The target is a bacterial RNA-binding protein, or possibly one domain of it. Its site is a mostly helical surface, with a hydrophobic center bordered by polar and positively charged side chains.

Target sequence: MKELLEYILKGILGEGGFYVTEEIDGEFVRLIIKVEPPENAGIVIGKGGATIKAIRNILRVKATLEKKGVSVNLAE

Starting design, an 88-residue minibinder: SEEEVQARLLRFIVKAHRDDEEMIIVALVGLFSIKSGSEDYPEDIEKAEKYIRAKGPKVIADIILDLIDRGIYDPEEIERELERRLGQ

Predicted complex (target, then binder):
Amino acid sequence: MKELLEYILKGILGEGGFYVTEEIDGEFVRLIIKVEPPENAGIVIGKGGATIKAIRNILRVKATLEKKGVSVNLAE
Amino acid sequence: SEEEVQARLLRFIVKAHRDDEEMIIVALVGLFSIKSGSEDYPEDIEKAEKYIRAKGPKVIADIILDLIDRGIYDPEEIERELERRLGQ
Repeated sequence: MKELLEYILKGILGEGGFYVTEEIDGEFVRLIIKVEPPENAGIVIGKGGATIKAIRNILRVKATLEKKGVSVNLAE
Repeated sequence: SEEEVQARLLRFIVKAHRDDEEMIIVALVGLFSIKSGSEDYPEDIEKAEKYIRAKGPKVIADIILDLIDRGIYDPEEIERELERRLGQ
């Protein structure tokens, strides 16, 4: 799941504009995106949250195939 | 729109993963659920696996890319086109 999220973010932000942390709690995976510089976070969110919602939807499909839960959030 | 953004991300994934059966399943289910964000993924996964078993991930990937490039990402229309092109 982390690899897919990193692939999507590379397409959106380019290399080096983000960092993903993964926190695994049994069958639930928490993915946290830290965007650098922070002002680029709006690119990941998109107009009306459309981009982050699409990212979440895609990651939920992947998680379902792995029989896991997932959350995707932006860091503070 | 959210649907348009999701379709573009799925297109990006498909172009890079044409040989990757799992990623093409992800893309198909993402398209089948694009309007609703439906929790009916097990049914959508089963449909996606059926199509990939019929023709393989590369053929399915090429169909997906063509449909998205034509602006076709309504789930019912995508399924109808897949059935038509795959012969049932």

Binder helix 1 lies across target Y7, I8, G11 and I12 and the stretch from A50 to I58. Helices 2 and 3 cover target R60, V61, K62, T64 and L65. All structures are computed, and each outcome comes from comparing predicted interfaces, with nothing measured. Mutations always refer to the binder.

## Design 1: Q6L+H17I

Binder Q6, in helix 1, rests against target A54 and hydrogen-bonds to N57. Binder H17, in the following loop, touches target Y7. Predicted binding after Q6L+H17I is weaker, so the starting design remains the running best.

I17 still touches target Y7, while L6 meets target A54 and I58. Leucine cannot make the side-chain hydrogen bond, a plausible cost even though binder S33 now bonds to target N57.

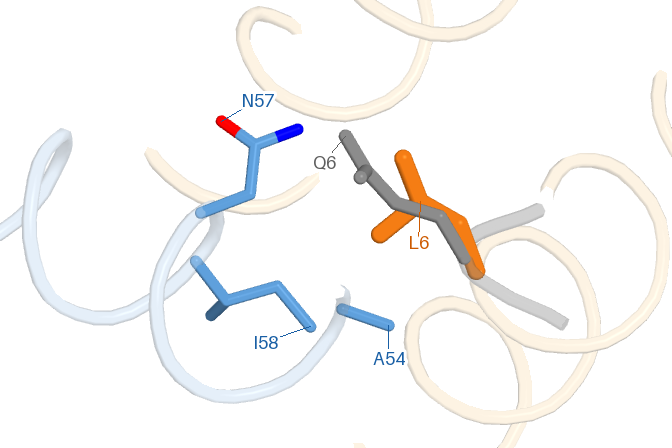
Q6L beside target A54, N57 and I58, with the old side chain gray, the new one orange and target residues blue. The close-ups each come from a single predicted structure, whose polar contacts are dashed; the text counts only contacts that most of the models share.

## Design 2: F12R+Y41F

Binder F12, in helix 1, lies against target Y7 and G11. Binder Y41, in helix 3, covers target R60, V61 and T64. The F12R+Y41F variant is predicted to bind the target better and becomes the running best.

R12 stays against target G11 and adds a hydrogen bond from its backbone to target Y7, which binder I13 now also touches. F41 keeps the tyrosine's partners. Arginine may suit this edge of the site because it pairs a long aliphatic stem with a polar tip, but either mutation could supply the gain.

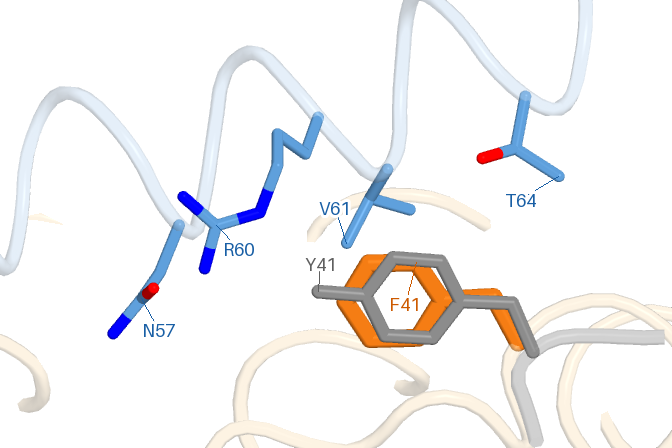
Y41F with target N57, R60, V61 and T64.

## Design 3: E3K+F41Y+P75Y

Binder E3 in helix 1 and P75 in helix 5 have no lasting contact with the target, while F41 covers target R60, V61 and T64. The computed effect of E3K+F41Y+P75Y on binding is neutral, and the set is dropped.

K3 and Y75 stay off the interface, and Y41 meets the same residues as F41. Binder E2 trades its salt bridge with target K53 for a hydrogen bond to N57. Unless effects cancel, the hydroxyl at position 41 seems to matter little.

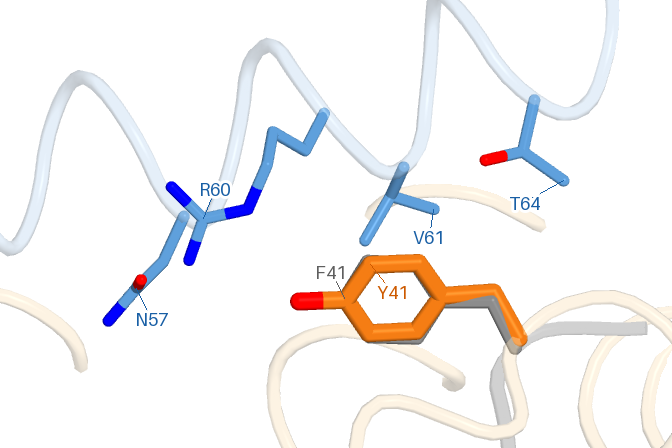
F41Y with target N57, R60, V61 and T64.

## Design 4: V5W+R12H

In helix 1, binder V5 sits against target A50 and T51, and binder R12 engages target Y7 and G11. For this binder, V5W+R12H greatly hinders predicted binding and is discarded.

W5 hydrogen-bonds to target T51 but leaves A50. H12 bonds to target Y7 but leaves G11, and binder E2 loses its salt bridge. The new hydrogen bonds apparently fail to offset the bulk of tryptophan, the shorter reach of histidine, or both.

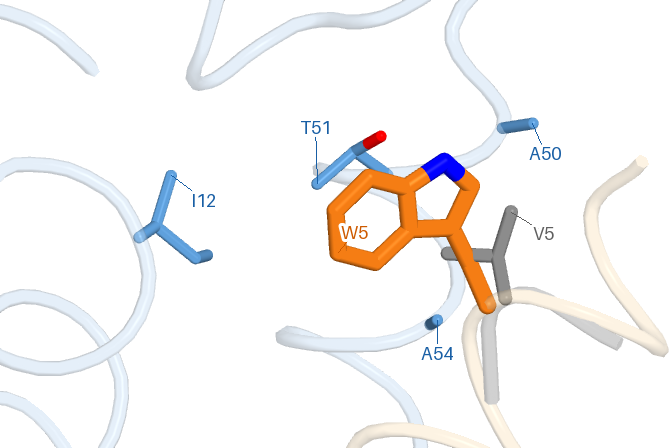
V5W near target I12, A50, T51 and A54.

## Design 5: P42E+P75Y

Binder P42, in helix 3, touches target T64, while binder P75 is off the interface. With P42E+P75Y, modelled binding gets better, and both mutations join the running best.

E42 still touches target T64 and Y75 finds no steady partner, so the contacts do not explain the gain. Replacing helical prolines might steady the binder's backbone.

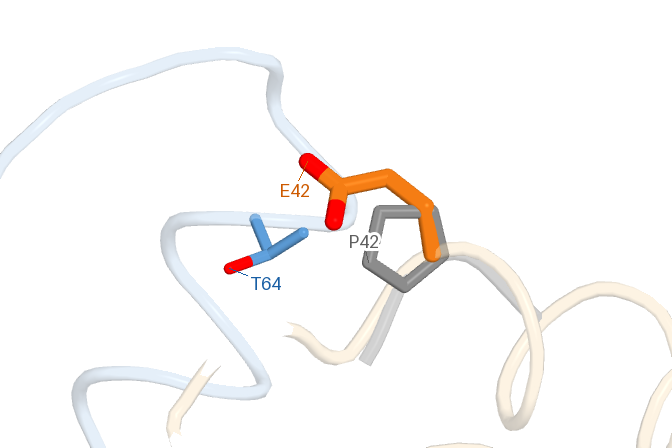
P42E beside target T64.

## Design 6: G30A+R53K+I60V

Binder G30, in helix 2, only grazes target V61. Binder R53 in helix 3 and I60 in helix 4 lie outside the interface. The predicted change in binding for G30A+R53K+I60V is essentially none, and the running best stands.

A30 brushes target N57, I58 and V61, while binder K53 and V60 remain uninvolved. There appears to be room for a methyl group at position 30, with little evident benefit.

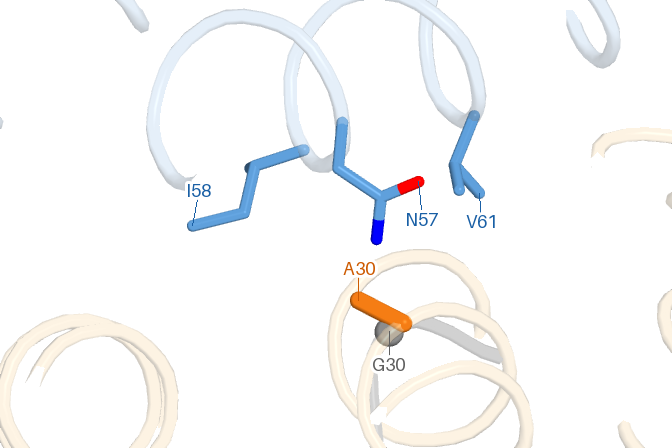
G30A facing target N57, I58 and V61.

## Design 7: Q6M+E42L+I45L

In the running best, Q6 touches target A54 and I58 and hydrogen-bonds to N57. In helix 3, binder E42 meets target T64, and binder I45 meets target T64 and L65. Binding after Q6M+E42L+I45L is predicted to be weaker, so none is kept.

Both leucines retain the earlier partners. M6 lies against target A54, N57 and I58 without the hydrogen bond. This echoes Q6L and suggests that position 6 needs a polar tip, although the helix 3 mutations may contribute.

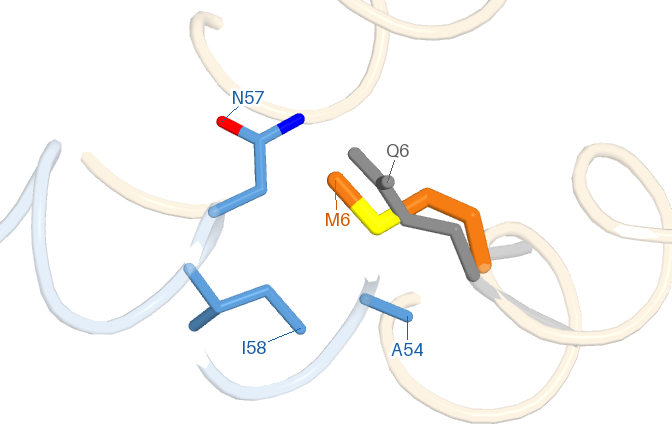
Q6M beside target A54, N57 and I58.

## Design 8: Q6E+G30A+I60V

Binder Q6 bonds to target N57 alongside A54 and I58. Binder G30 grazes target V61, and binder I60 has no steady target partner. The computed verdict on Q6E+G30A+I60V is favorable, and all three are carried forward.

E6 keeps target A54 and the N57 hydrogen bond, A30 makes light contact, and binder R12 gains a bond to the backbone of target Y7. Since G30A and I60V are neutral alongside R53K, Q6E is the likeliest contributor. A carboxylate can accept a hydrogen bond from asparagine and may suit the positive charge nearby.

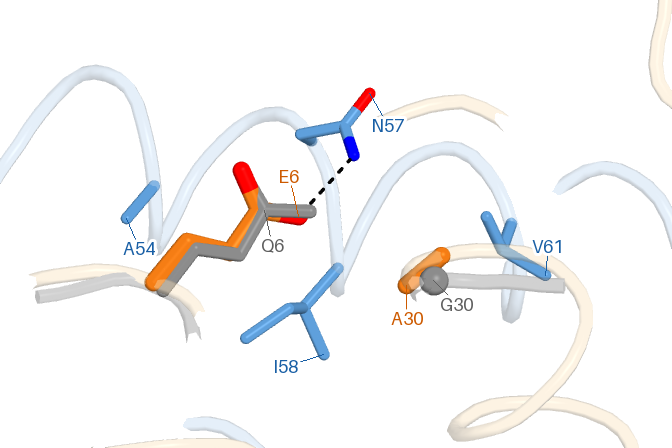
Q6E and G30A with target A54, N57, I58 and V61.

## Design 9: R12Y+V29N

Binder R12 hydrogen-bonds to target Y7 and lies along it and G11. Binder V29, in helix 2, touches target V61. The R12Y+V29N variant is expected to bind worse and is set aside.

Y12 bonds to the backbone of target Y7 and G11, and N29 still meets target V61, so lost contacts are not the explanation. Placing a polar amide against valine may be costly, as may removing the arginine's charge.

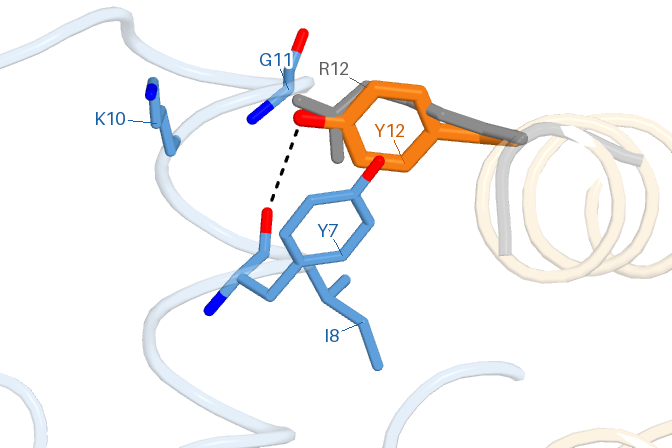
R12Y near target Y7, I8, K10 and G11.

## Design 10: R12F+V26F+E39H

Binder R12 bonds to target Y7, and binder V26, in helix 2, sits against target V61 and K62. The binder's loop residue E39 forms a salt bridge with target R60. In the model, R12F+V26F+E39H severely hinders binding, and the running best is unchanged.

F12 loses the hydrogen bonds and H39 loses the salt bridge. F26 extends to target L4, I58 and L65, but binder L10 and I13 both come off target I58. The rigid ring may displace helix 1 from the hydrophobic center, compounding the polar losses.

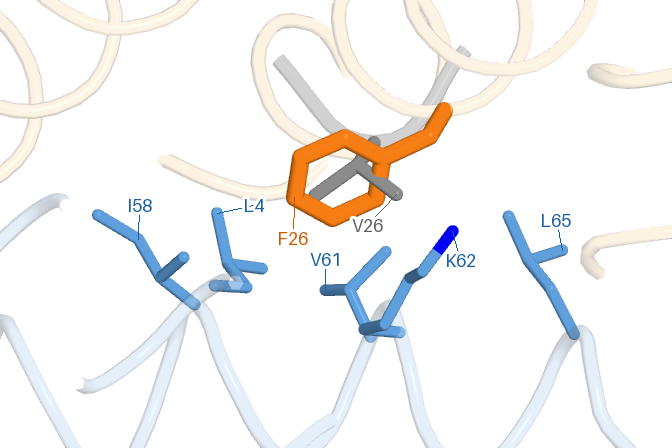
V26F among target L4, I58, V61, K62 and L65.

## Design 11: I13M+A30F+F41L

Binder I13, in helix 1, touches target Y7, I8 and I58. Binder A30 skims target N57, I58 and V61, and binder F41 covers target R60, V61 and T64. With I13M+A30F+F41L, predicted binding gets much worse, and the set is dropped.

M13 keeps only target I58, F30 presses on target N57 and I58, and L41 retains its partners. Binder E6 loses its hydrogen bond and E2 its salt bridge. A ring at position 30 may crowd helix 1, though the three effects cannot be separated.

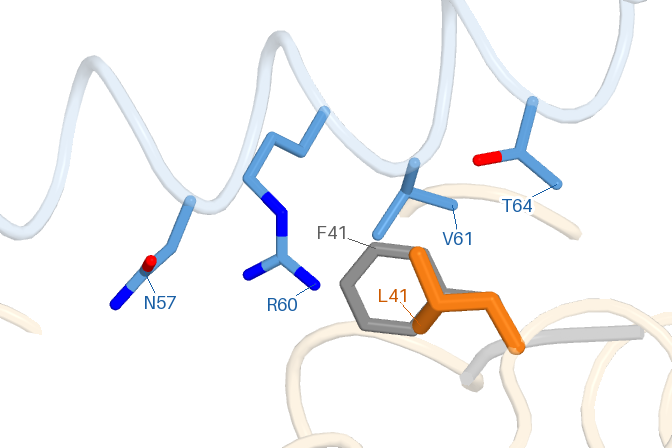
F41L with target N57, R60, V61 and T64.

## Design 12: A30Q+F41W

Binder A30 sits lightly over target N57, I58 and V61, and binder F41 spans target R60, V61 and T64. The predicted change for A30Q+F41W is a large decrease in binding, so neither is kept.

Q30 contacts target N57 and I58 more fully, while binder S33 loses its hydrogen bond to that asparagine. W41 no longer reaches target T64. Both replacements may be too large for their spaces.

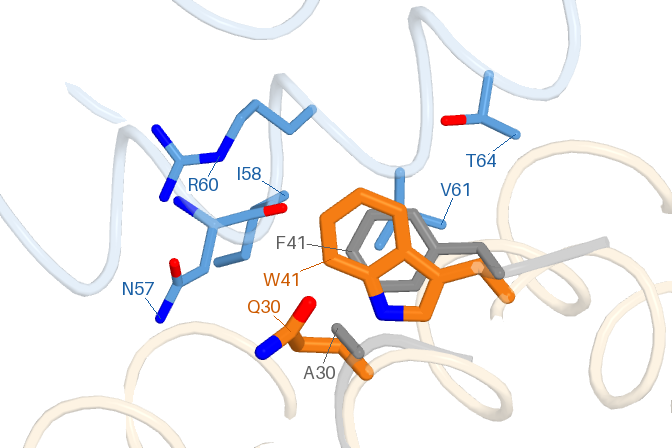
F41W and A30Q with target N57, I58, R60, V61 and T64.

## Design 13: E22V+S33L

In helix 2, binder E22 forms a salt bridge with target K62, and binder S33 hydrogen-bonds to target N57. Computed binding after E22V+S33L is about the same, and the running best stands.

V22 rests against target K62 without the charge pair, L33 makes no lasting contact, and binder R12 loosens from target Y7. The polar contacts of E22 and S33 therefore look dispensable, perhaps because water competes for them.

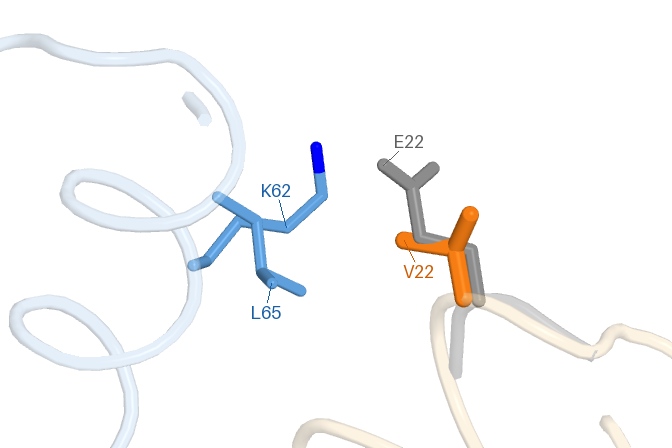
E22V near target K62 and L65.

## Design 14: R12F+A30G+E42P

Binder R12 engages target Y7 and G11, binder A30 skims target N57, I58 and V61, and binder E42 now only grazes target T64. The R12F+A30G+E42P variant, which restores three starting residues, is predicted to bind worse and is discarded.

F12 keeps the hydrogen bond from its own backbone but cannot donate one to the backbone of target Y7. G30 drops out of contact, and P42 touches target T64. The missing arginine bond is one plausible cause, and glycine and proline may also destabilize their helices.

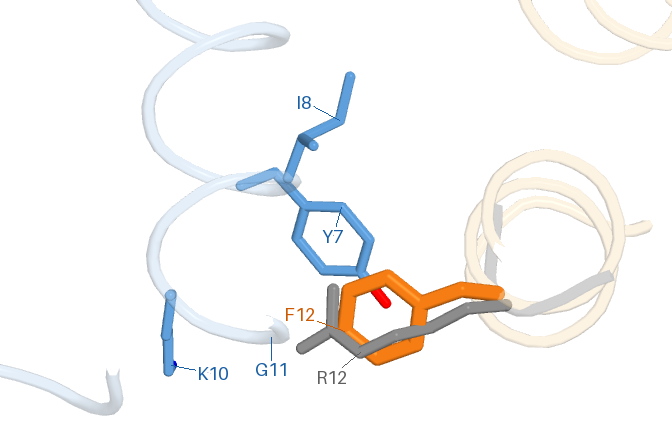
R12F near target Y7, I8, K10 and G11.

## Design 15: V5I+L10R

In helix 1, binder V5 touches target A50 and T51, and binder L10 touches target I58. The prediction for V5I+L10R is strongly unfavorable, and neither mutation is kept.

The variant cannot be placed reliably on the target, so its contacts are unknown. Forcing a charged arginine toward hydrophobic target I58 seems a likelier cause than the modest enlargement at position 5.

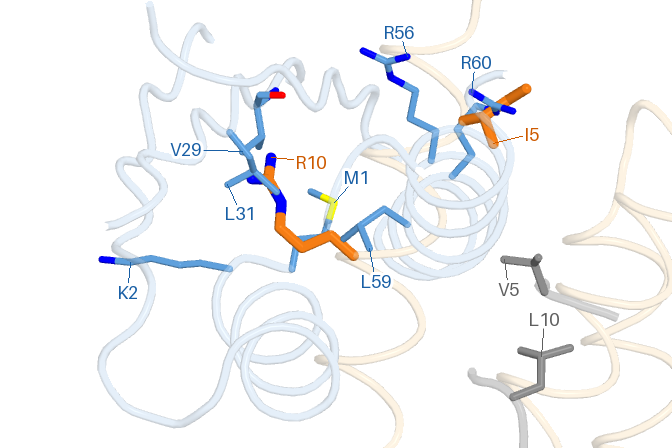
V5I and L10R, with the variant overlaid on the earlier design's pose and target M1, K2, V29, L31, R56, L59 and R60 drawn.

## Design 16: V29W+F41I

Binder V29 and F41 both touch target V61, and F41 also covers target R60 and T64. Here V29W+F41I greatly hinders modelled binding, leaving the running best in place.

W29 reaches target V61 and T64, but I41 holds only T64, and binder E39 loses its salt bridge to target R60. A short, branched side chain probably cannot span the surface that a ring covers, and the tryptophan may intrude on the same space.

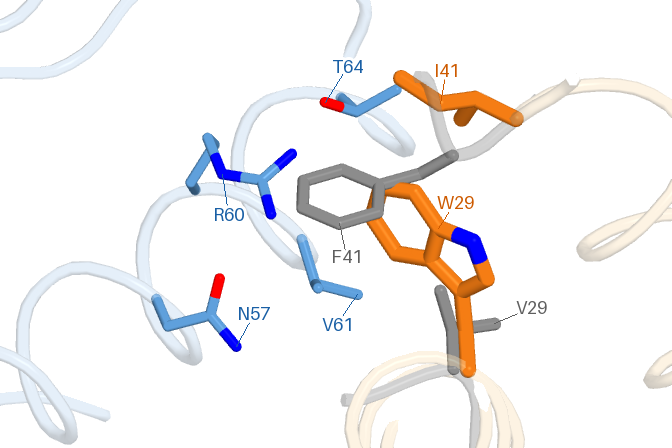
F41I and V29W with target N57, R60, V61 and T64.

## Design 17: E6Y+L10I+I25W

Binder E6 touches target A54 and bonds to N57. Binder L10 meets target I58, and binder I25, in helix 2, meets target L65. With E6Y+L10I+I25W, expected binding gets much worse, and the set is dropped.

Y6 covers target A54, N57 and I58, but neither it nor binder S33 hydrogen-bonds to the asparagine. I10 loses contact, while W25 keeps target L65. The result fits a preference for glutamine or glutamate at position 6 and for leucine's reach at position 10.

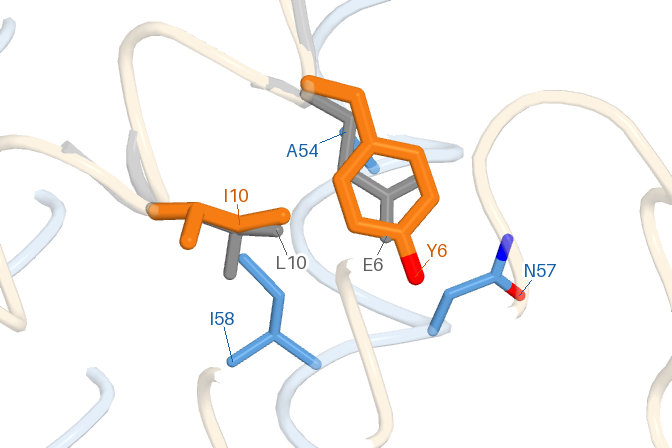
E6Y and L10I with target A54, N57 and I58.

## Design 18: V5T+V26M

Binder V5 sits against target A50 and T51, and binder V26 against target V61 and K62. The computed change in binding for V5T+V26M is negligible, so both valines stay.

T5, close to valine in shape, keeps the same partners. M26 reaches the same target residues as F26 in design 10, yet binder L10 and I13 stay on target I58. Flexibility may let methionine fit, but its wider contact brings no evident gain.

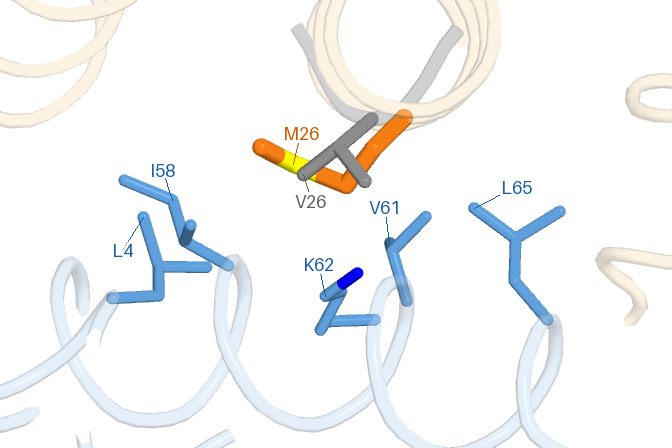
V26M among target L4, I58, V61, K62 and L65.

## Overall best

Design 8 is the overall best, carrying Q6E+F12R+G30A+Y41F+P42E+I60V+P75Y. It is predicted to bind far better than the start, with a confidently modelled interface.

Final sequence: SEEEVEARLLRRIVKAHRDDEEMIIVALVALFSIKSGSEDFEEDIEKAEKYIRAKGPKVVADIILDLIDRGIYDYEEIERELERRLGQ

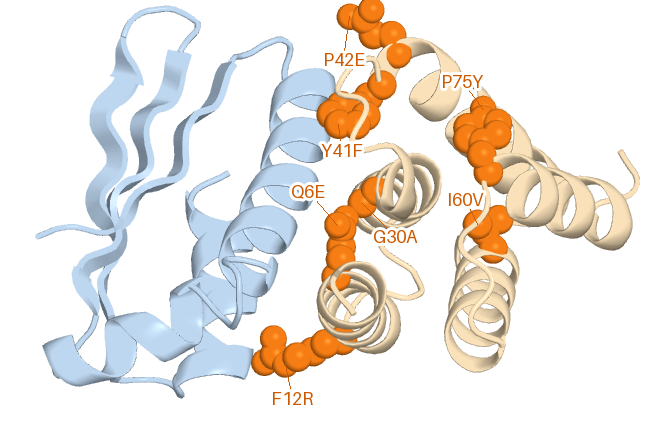
The whole final complex, with the target pale blue, the binder pale orange and side chains that differ from the start as orange spheres.

## What this target wants

The predictions favor an aliphatic center, with binder L9, L10 and I13 around target I8 and I58, and binder I25, V26, V29 and I45 around target V61 and L65. Position 41 does best with phenylalanine or tyrosine spanning target R60, V61 and T64.

At the rim, they favor glutamate at position 6 for target N57 and arginine at position 12 for target Y7. The best design also keeps salt bridges from binder E2 and E39 to target K53 and R60, respectively. Position 5 suits a valine-sized residue, and position 30 alanine or glycine.

Because the mutations come in groups, individual preferences remain inferences. The predictions argue against bulk at positions 5 and 30, large rings at 26 and 29, charge at 10, and trading the hydrogen bond at position 6 for hydrophobic contact.